User: The target is taurine dioxygenase from Balneolaceae.

Target sequence: MEPNNPLIERQLIVDLLYGDENYMKEFAEASVDSFTEFQQHFKEALIKNDEIKLRNAGHKIKPVAQMMNLYHIVEMYEKSKDLIGTNNRDEIKQLIREMDTYCGKLLVELKEFI

Starting nanobody, numbered sequentially: QVQLQESGGGLVQAGDSLRLSCAASGRILPFYSMGWFRQAPGKEREFVAASALTTLYADSVKGRFTISRNNAKNTVYLQMNSLKPEDTAVYYCVAKSIFGGEFTPEPDDDYYWGQGTQVTVSS

In silico complex, binder last:
Amino acid sequence: MEPNNPLIERQLIVDLLYGDENYMKEFAEASVDSFTEFQQHFKEALIKNDEIKLRNAGHKIKPVAQMMNLYHIVEMYEKSKDLIGTNNRDEIKQLIREMDTYCGKLLVELKEFI
Amino acid sequence: QVQLQESGGGLVQAGDSLRLSCAASGRILPFYSMGWFRQAPGKEREFVAASALTTLYADSVKGRFTISRNNAKNTVYLQMNSLKPEDTAVYYCVAKSIFGGEFTPEPDDDYYWGQGTQVTVSS
């Protein structure tokens, strides 16, 4: 049984890193740090209505997210820019939960490279 | 540590073309946004072109310069067509890790720089 689809396309990463296990481990470790920081800053920015912090977090994560073809995290970030500062508190809370769920799964998959 | 070596500079006449190359050390070039800056005598360094998430050009070079990259060869290129005397400058290859965020025209401490290659365009 294949109960879910992985977020990370493993062969994409292998091809980008020439199959080098040390480079793959280094990439995964740096990615874990980056997505952990993003998850925290994204949530904090939305809770505190901090548009500058939100933009900085997005600009920091987009290069690595797009390189890994992680389009959904970028879509959620873009949606957050439309919601921040609005009266849509329930939508903001739901977006935070969706991002936390996504990042939780992503971090587990990244750690398997380590 | 990323090390960058530019080549392909020289003396040409207005209207000529040149192709600059930048060889990167290491085998992880796809994890770096790459670009070119230039510095004319007595002026500040200015952004020229970047191959990052998107391809960006300074307004002064749009339509004349083309940036490209060959990740398998760890090399970035700048094709410069219809050169003008005002393109005279030292051209610097730069790189920024994707983990450092988006590449911007205003460089910061996370950029790696080549030594530069001179381009001189006579009228």

Reply: All structures and outcomes here are computed predictions, untested by experiment.

User: What happens with R27G, I28V, L53M and I98Y in the nanobody?

Reply: In CDR1, Arg27 rests on the target's Tyr23, which Ile28 only grazes. CDR2's Leu53 meets the target's Lys62 and Gln66, and CDR3's Ile98 its Pro63, Val64 and Met67. The combination is predicted to be harmful. Val28 gains Tyr23 and Met53 trades Lys62 for Pro63, but Gly27 loses steady contact and Tyr98 loses Val64. Those losses may outweigh the gains, so the starting design remains the template.

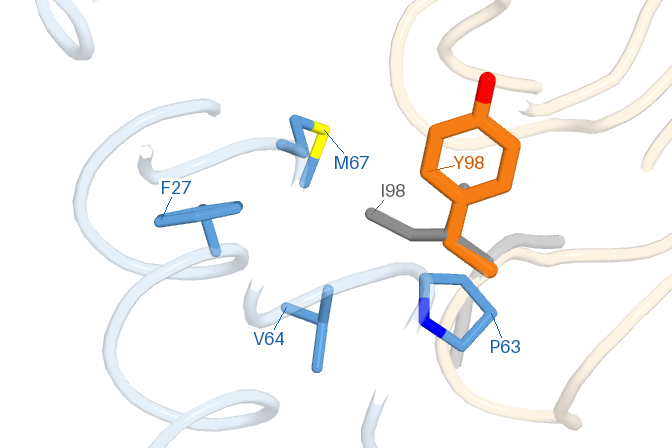
I98Y by the target's Phe27, Pro63, Val64 and Met67, with the old side chain gray, the new one orange and target residues blue. These views use one predicted model apiece and draw its polar contacts as dashes; the description keeps to bonds found in a majority of the models.

User: What about I28F, F31Y, L53H and F99I?

Reply: Alongside positions 28 and 53, this changes two aromatic contacts. Phe31 lies against the target's Leu16, Leu17, Phe27 and Met67, and Phe99 against its Phe27, Ala30, Ser31 and Val64. The set is predicted to be very harmful, leaving no reliable binding arrangement. Adding a hydroxyl to one ring and removing the other could disrupt hydrophobic packing, though neither change is isolated.

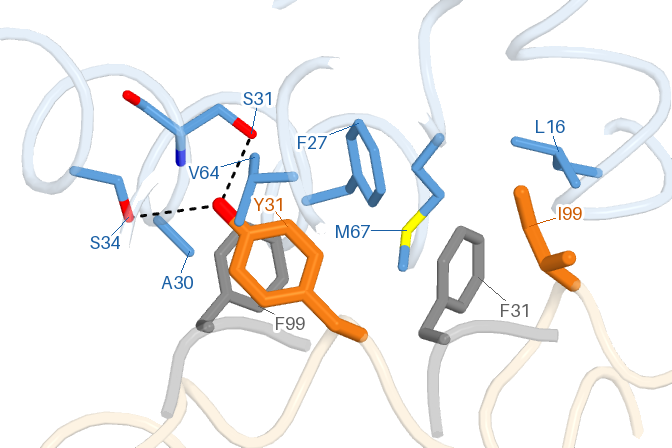
F31Y and F99I near the target's Leu16, Phe27, Val64 and Met67.

User: And L53V, I98K, F99L and E102Q?

Reply: Besides Leu53, Ile98 and Phe99, this replaces Glu102, which hydrogen-bonds to the target's His59 and touches its Pro63. These substitutions are predicted to be severely harmful, and the nanobody cannot be placed with confidence. A charged lysine among nonpolar target residues is one plausible cause.

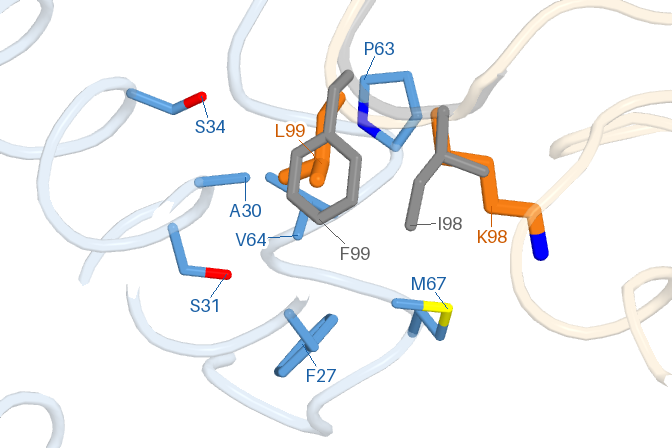
F99L and I98K beside the target's Phe27, Pro63, Val64 and Met67.

User: What does I28P do alone?

Reply: Ile28 only brushes the target's Tyr23. Proline is predicted to be helpful, and this design becomes the template. Pro28 settles against Tyr23 as Arg27 leaves it. Phe31 gains the target's Glu26, and framework Asn71 forms a backbone-mediated hydrogen bond with its Tyr18. Proline's ring may hold CDR1 in a shape that suits this surface.

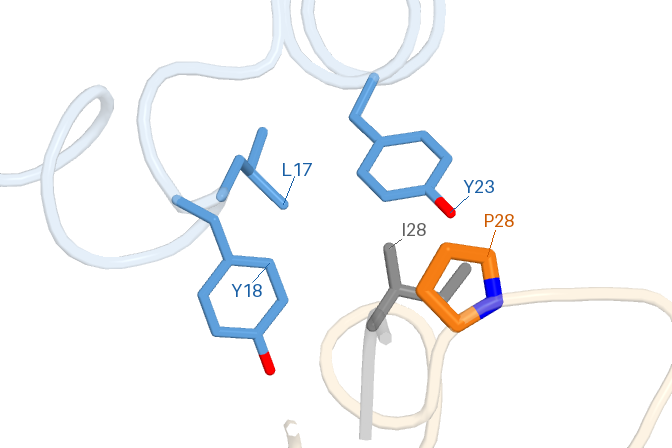
I28P with the target's Leu17, Tyr18 and Tyr23.

User: How does G100R fare?

Reply: Gly100 in CDR3 hardly touches the target's Lys60. Arginine is predicted to be harmless, with no real gain, so the template stays. It makes equally little contact, suggesting that the side chain points away from the interface.

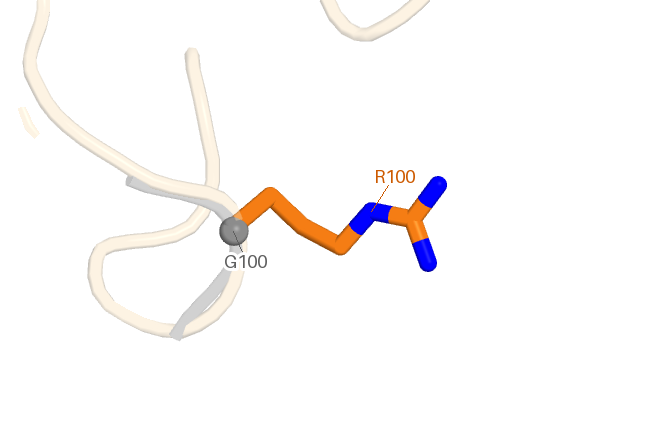
G100R, with no target residue close enough to draw.

User: Suppose the design has P28A, F31Y, I98M and G101F.

Reply: In the template, Pro28 contacts the target's Tyr23, Phe31 its Leu17, Glu26 and Phe27, and Ile98 its Met67. Gly101 skims its His59, Lys60 and Pro63. The prediction is that this group is very harmful, with no dependable complex. Losing proline's rigidity or crowding position 101 could each contribute.

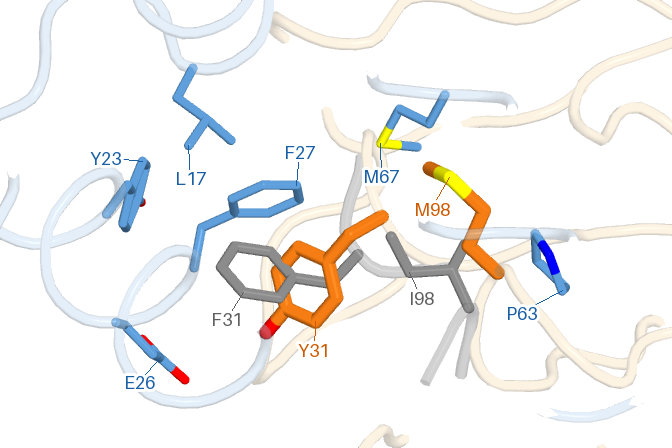
I98M and F31Y overlaid on the earlier design's pose, near the target's Leu17, Tyr23, Phe27 and Met67.

User: What about L53N?

Reply: Leu53 now leans on the target's Gln66. Asparagine is predicted to be harmless, but brings no advantage and is not kept. It retains that contact and adds a hydrogen bond to Gln66, while Glu102 loses one backbone-mediated bond to the target's His59. This site appears to tolerate a small polar group.

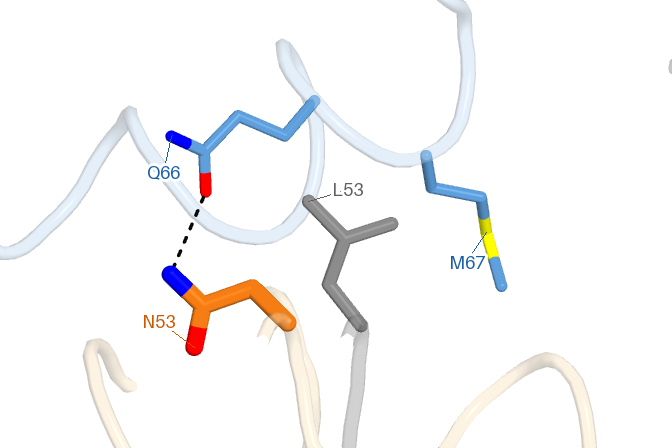
L53N beside the target's Gln66 and Met67.

User: And G100D?

Reply: This again replaces the glycine that grazes the target's Lys60. Aspartate is predicted to be harmless, leaving the template unchanged. It finds no steady partner, and Glu102 again loses one backbone-mediated bond to the target's His59. Tolerance of either charge suggests that side chain 100 contributes little.

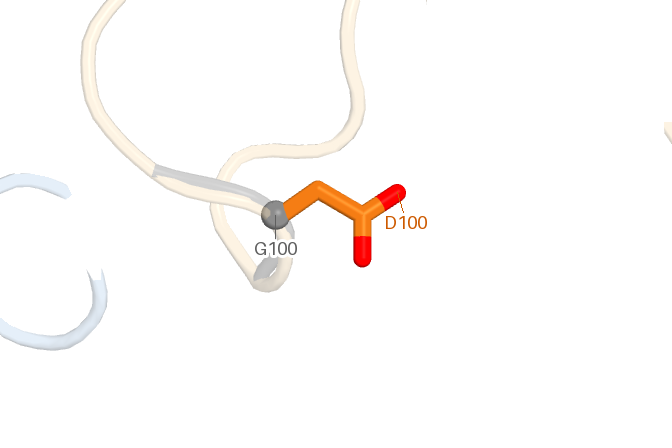
G100D, with no target residue near enough to show.

User: What follows from F31D, G100E, G101D and E102R?

Reply: These replace Phe31, on the target's Leu17, Glu26 and Phe27, both lightly touching CDR3 glycines, and Glu102, bonded to its His59. Together they are predicted to be highly harmful. No convincing complex emerges. Aspartate at 31 would bring negative charge to a largely hydrophobic patch beside Glu26, although the other substitutions may matter too.

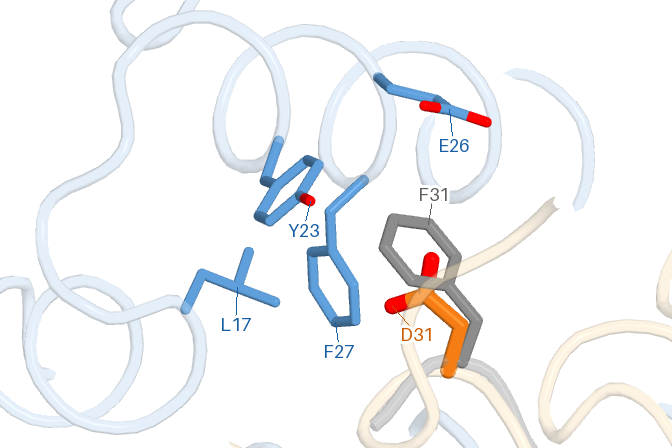
F31D laid onto the earlier design's pose, with the target's Leu17, Tyr23, Glu26 and Phe27.

User: How about R27I, L53Y, G101N and E102F?

Reply: Arg27 now forms a salt bridge with the target's Glu26, and Leu53 touches its Gln66. Gly101 and Glu102 lie by its His59 and Pro63. This design's substitutions are predicted to be very harmful, leaving its placement uncertain. Isoleucine cannot form that salt bridge, and two neighboring changes may distort CDR3, but their effects cannot be separated.

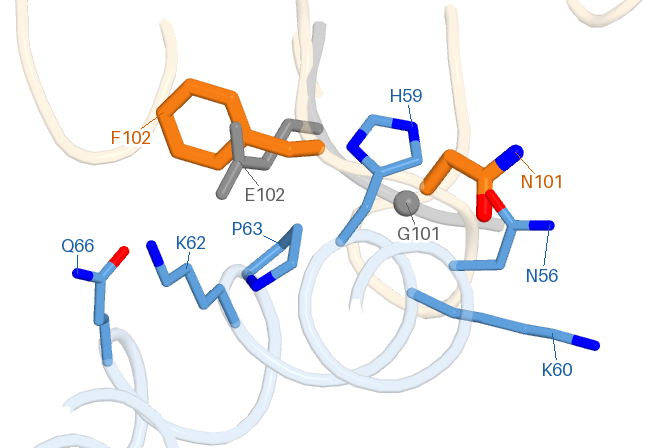
E102F and G101N superimposed on the earlier design's pose, near the target's His59, Lys60, Lys62 and Pro63.

User: What does G101H do by itself?

Reply: Gly101 makes only faint contact with the target's His59, Lys60 and Pro63. Histidine is predicted to be strongly harmful. It merely brushes Lys60, and neighboring Glu102 loses its backbone-mediated bonds to His59, including the one joining the two backbones. Glycine's small size or flexibility probably lets the loop approach closely, which fits the poor results of every design replacing it.

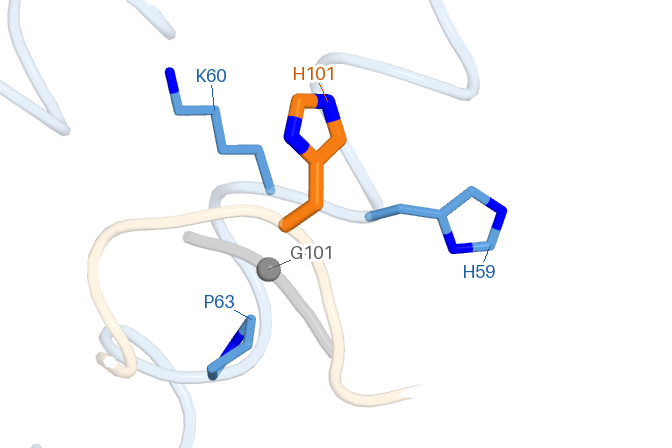
G101H against the target's His59, Lys60 and Pro63.

User: What about P30A, T54K, E106N and D110E?

Reply: Only Pro30, in CDR1, has a steady target contact, with Leu16. The set is predicted to be helpful, and all four substitutions enter the template. The nanobody's Ala30 touches the target's Leu16 and Leu17, Pro28 gains Leu17, and Phe31 gains its Tyr23, which also hydrogen-bonds to Gly26's backbone. The other three new residues make no lasting contact. Alanine may let CDR1 settle closer, though its effect is not isolated.

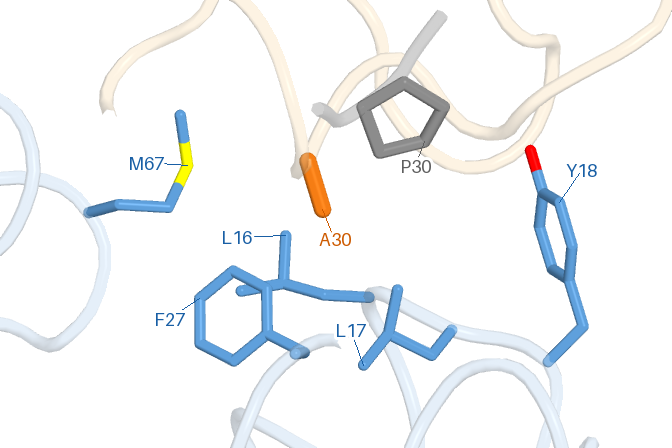
P30A near the target's Leu16, Leu17, Tyr18, Phe27 and Met67.

User: And P28M?

Reply: Pro28 nestles against the target's Leu17, Tyr18 and Tyr23. Methionine is predicted to be harmful, so proline stays. Met28 touches the same three residues, and the nanobody's Ala72 gains a backbone-mediated bond to Tyr18. However, Gly26 loses its bond to Tyr23, the nanobody's Ala30 loses Leu17, and Asn71 loses the target's Leu16. Proline's value therefore seems to lie in shaping the loop.

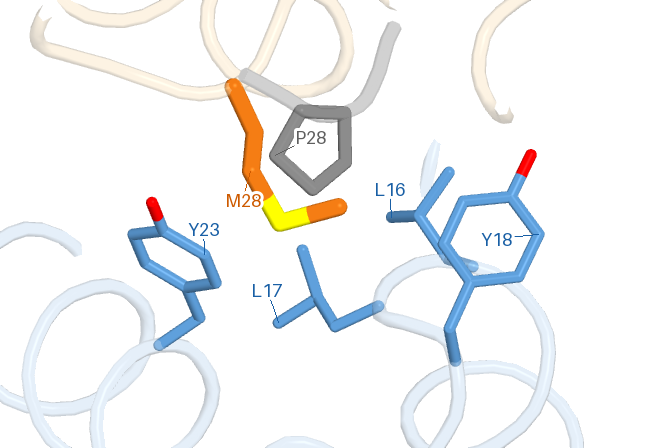
P28M among the target's Leu16, Leu17, Tyr18 and Tyr23.

User: What happens with L29I, A52S, L53F and L56I?

Reply: Leu29 grazes the target's Met67, Leu53 contacts its Gln66, and Ala52 and Leu56 have no steady partners. The combination is predicted to be helpful and becomes the template. Phe53 spans the target's Lys62, Gln66 and Val74, while Ser52 brushes its Pro63 and Gln66. Neither isoleucine holds a contact, and the nanobody's Ala30 loses the target's Leu17. The broad ring at 53 is a plausible contributor, without separate evidence.

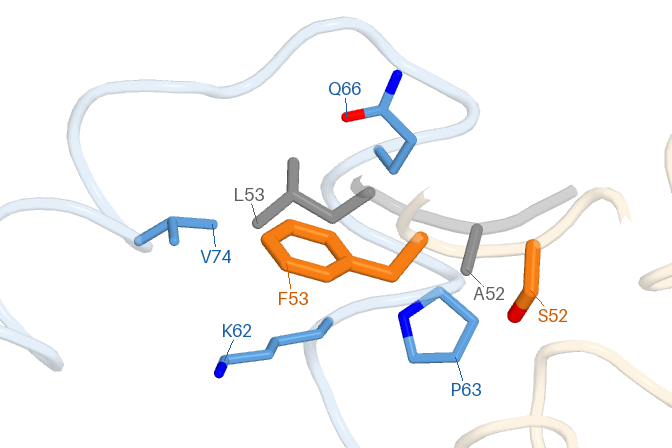
L53F and A52S by the target's Lys62, Pro63, Gln66 and Val74.

User: How does A30M fare?

Reply: The nanobody's Ala30 sits against the target's Leu16. Methionine is predicted to be harmful and is not retained. It reaches the target's Ile13, Leu16, Leu17, Phe27 and Met67, so the contacts do not explain the result. Accommodating its bulk might strain CDR1.

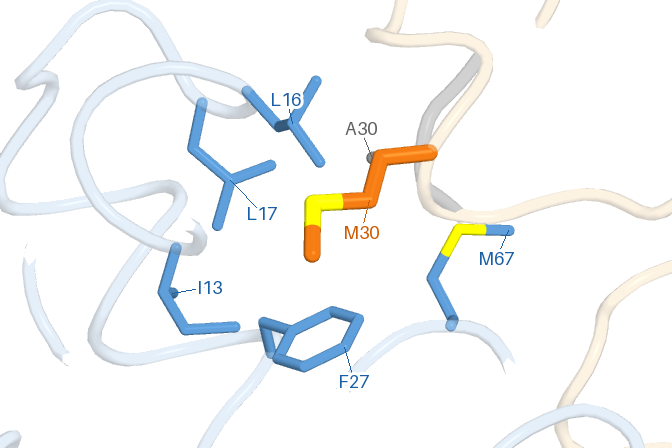
A30M amid the target's Ile13, Leu16, Leu17, Phe27 and Met67.

User: What about R27Q, F31I, Y32L and F53L?

Reply: Arg27 pairs with the target's Glu26, and Phe31 covers its Leu17, Tyr23, Glu26 and Phe27. Tyr32 grazes its Met67, and Phe53 spans its Lys62, Gln66 and Val74. These changes are predicted to be very harmful, so the template stands. Gln27 and Leu32 lack steady contacts, Ile31 keeps only Phe27, and Leu53 touches the target's Pro63 and Gln66. Pro28, Asn71 and Ile98 also lose contacts. Glu102 gains a salt bridge with Lys62, apparently too little to offset the lost packing.

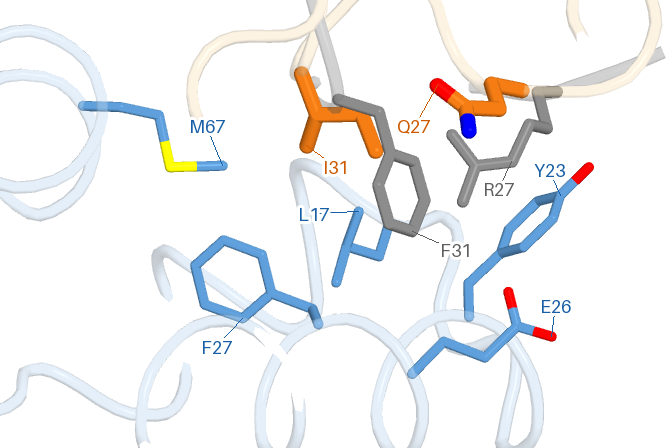
F31I and R27Q near the target's Leu17, Tyr23, Glu26, Phe27 and Met67.

User: Which design is best overall?

Reply: The one carrying I28P, L29I, P30A, A52S, L53F, T54K, L56I, E106N and D110E. It is predicted to be far better than the start, with a confidently modelled interface.

Its sequence is: QVQLQESGGGLVQAGDSLRLSCAASGRPIAFYSMGWFRQAPGKEREFVAASSFKTIYADSVKGRFTISRNNAKNTVYLQMNSLKPEDTAVYYCVAKSIFGGEFTPNPDDEYYWGQGTQVTVSS

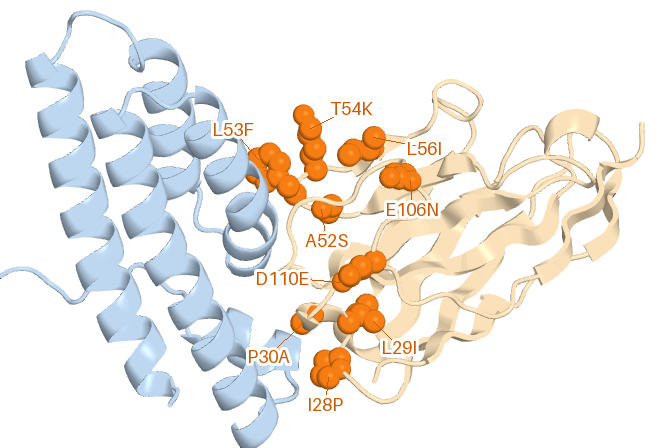
The final complex, with the target pale blue, the nanobody pale orange and side chains differing from the start as orange spheres.

User: What does this target want from a binder?

Reply: The predictions favor hydrophobic coverage of its helices, edged by polar contacts. In CDR1, that means rigid Pro28 against the target's Leu17, Tyr18 and Tyr23, small Ala30 by its Leu16, aromatic Phe31 over its Leu17, Tyr23 and Phe27, and positive Arg27 at its Glu26. Framework Asn71 and Asn74 hydrogen-bond to the target's Tyr18, and CDR2's Phe53 covers its Lys62, Gln66 and Val74.

In CDR3, nonpolar Ile98 and Phe99 share the target's Phe27 and Val64, while Gly101 appears to let Glu102 bond with its His59. Position 100 tolerates either charge.

The predictions disfavor methionine at 28 or 30 and, especially, histidine at 101. Designs replacing Arg27, Phe31, Ile98, Phe99 or Glu102 also fare poorly, though always with other substitutions present.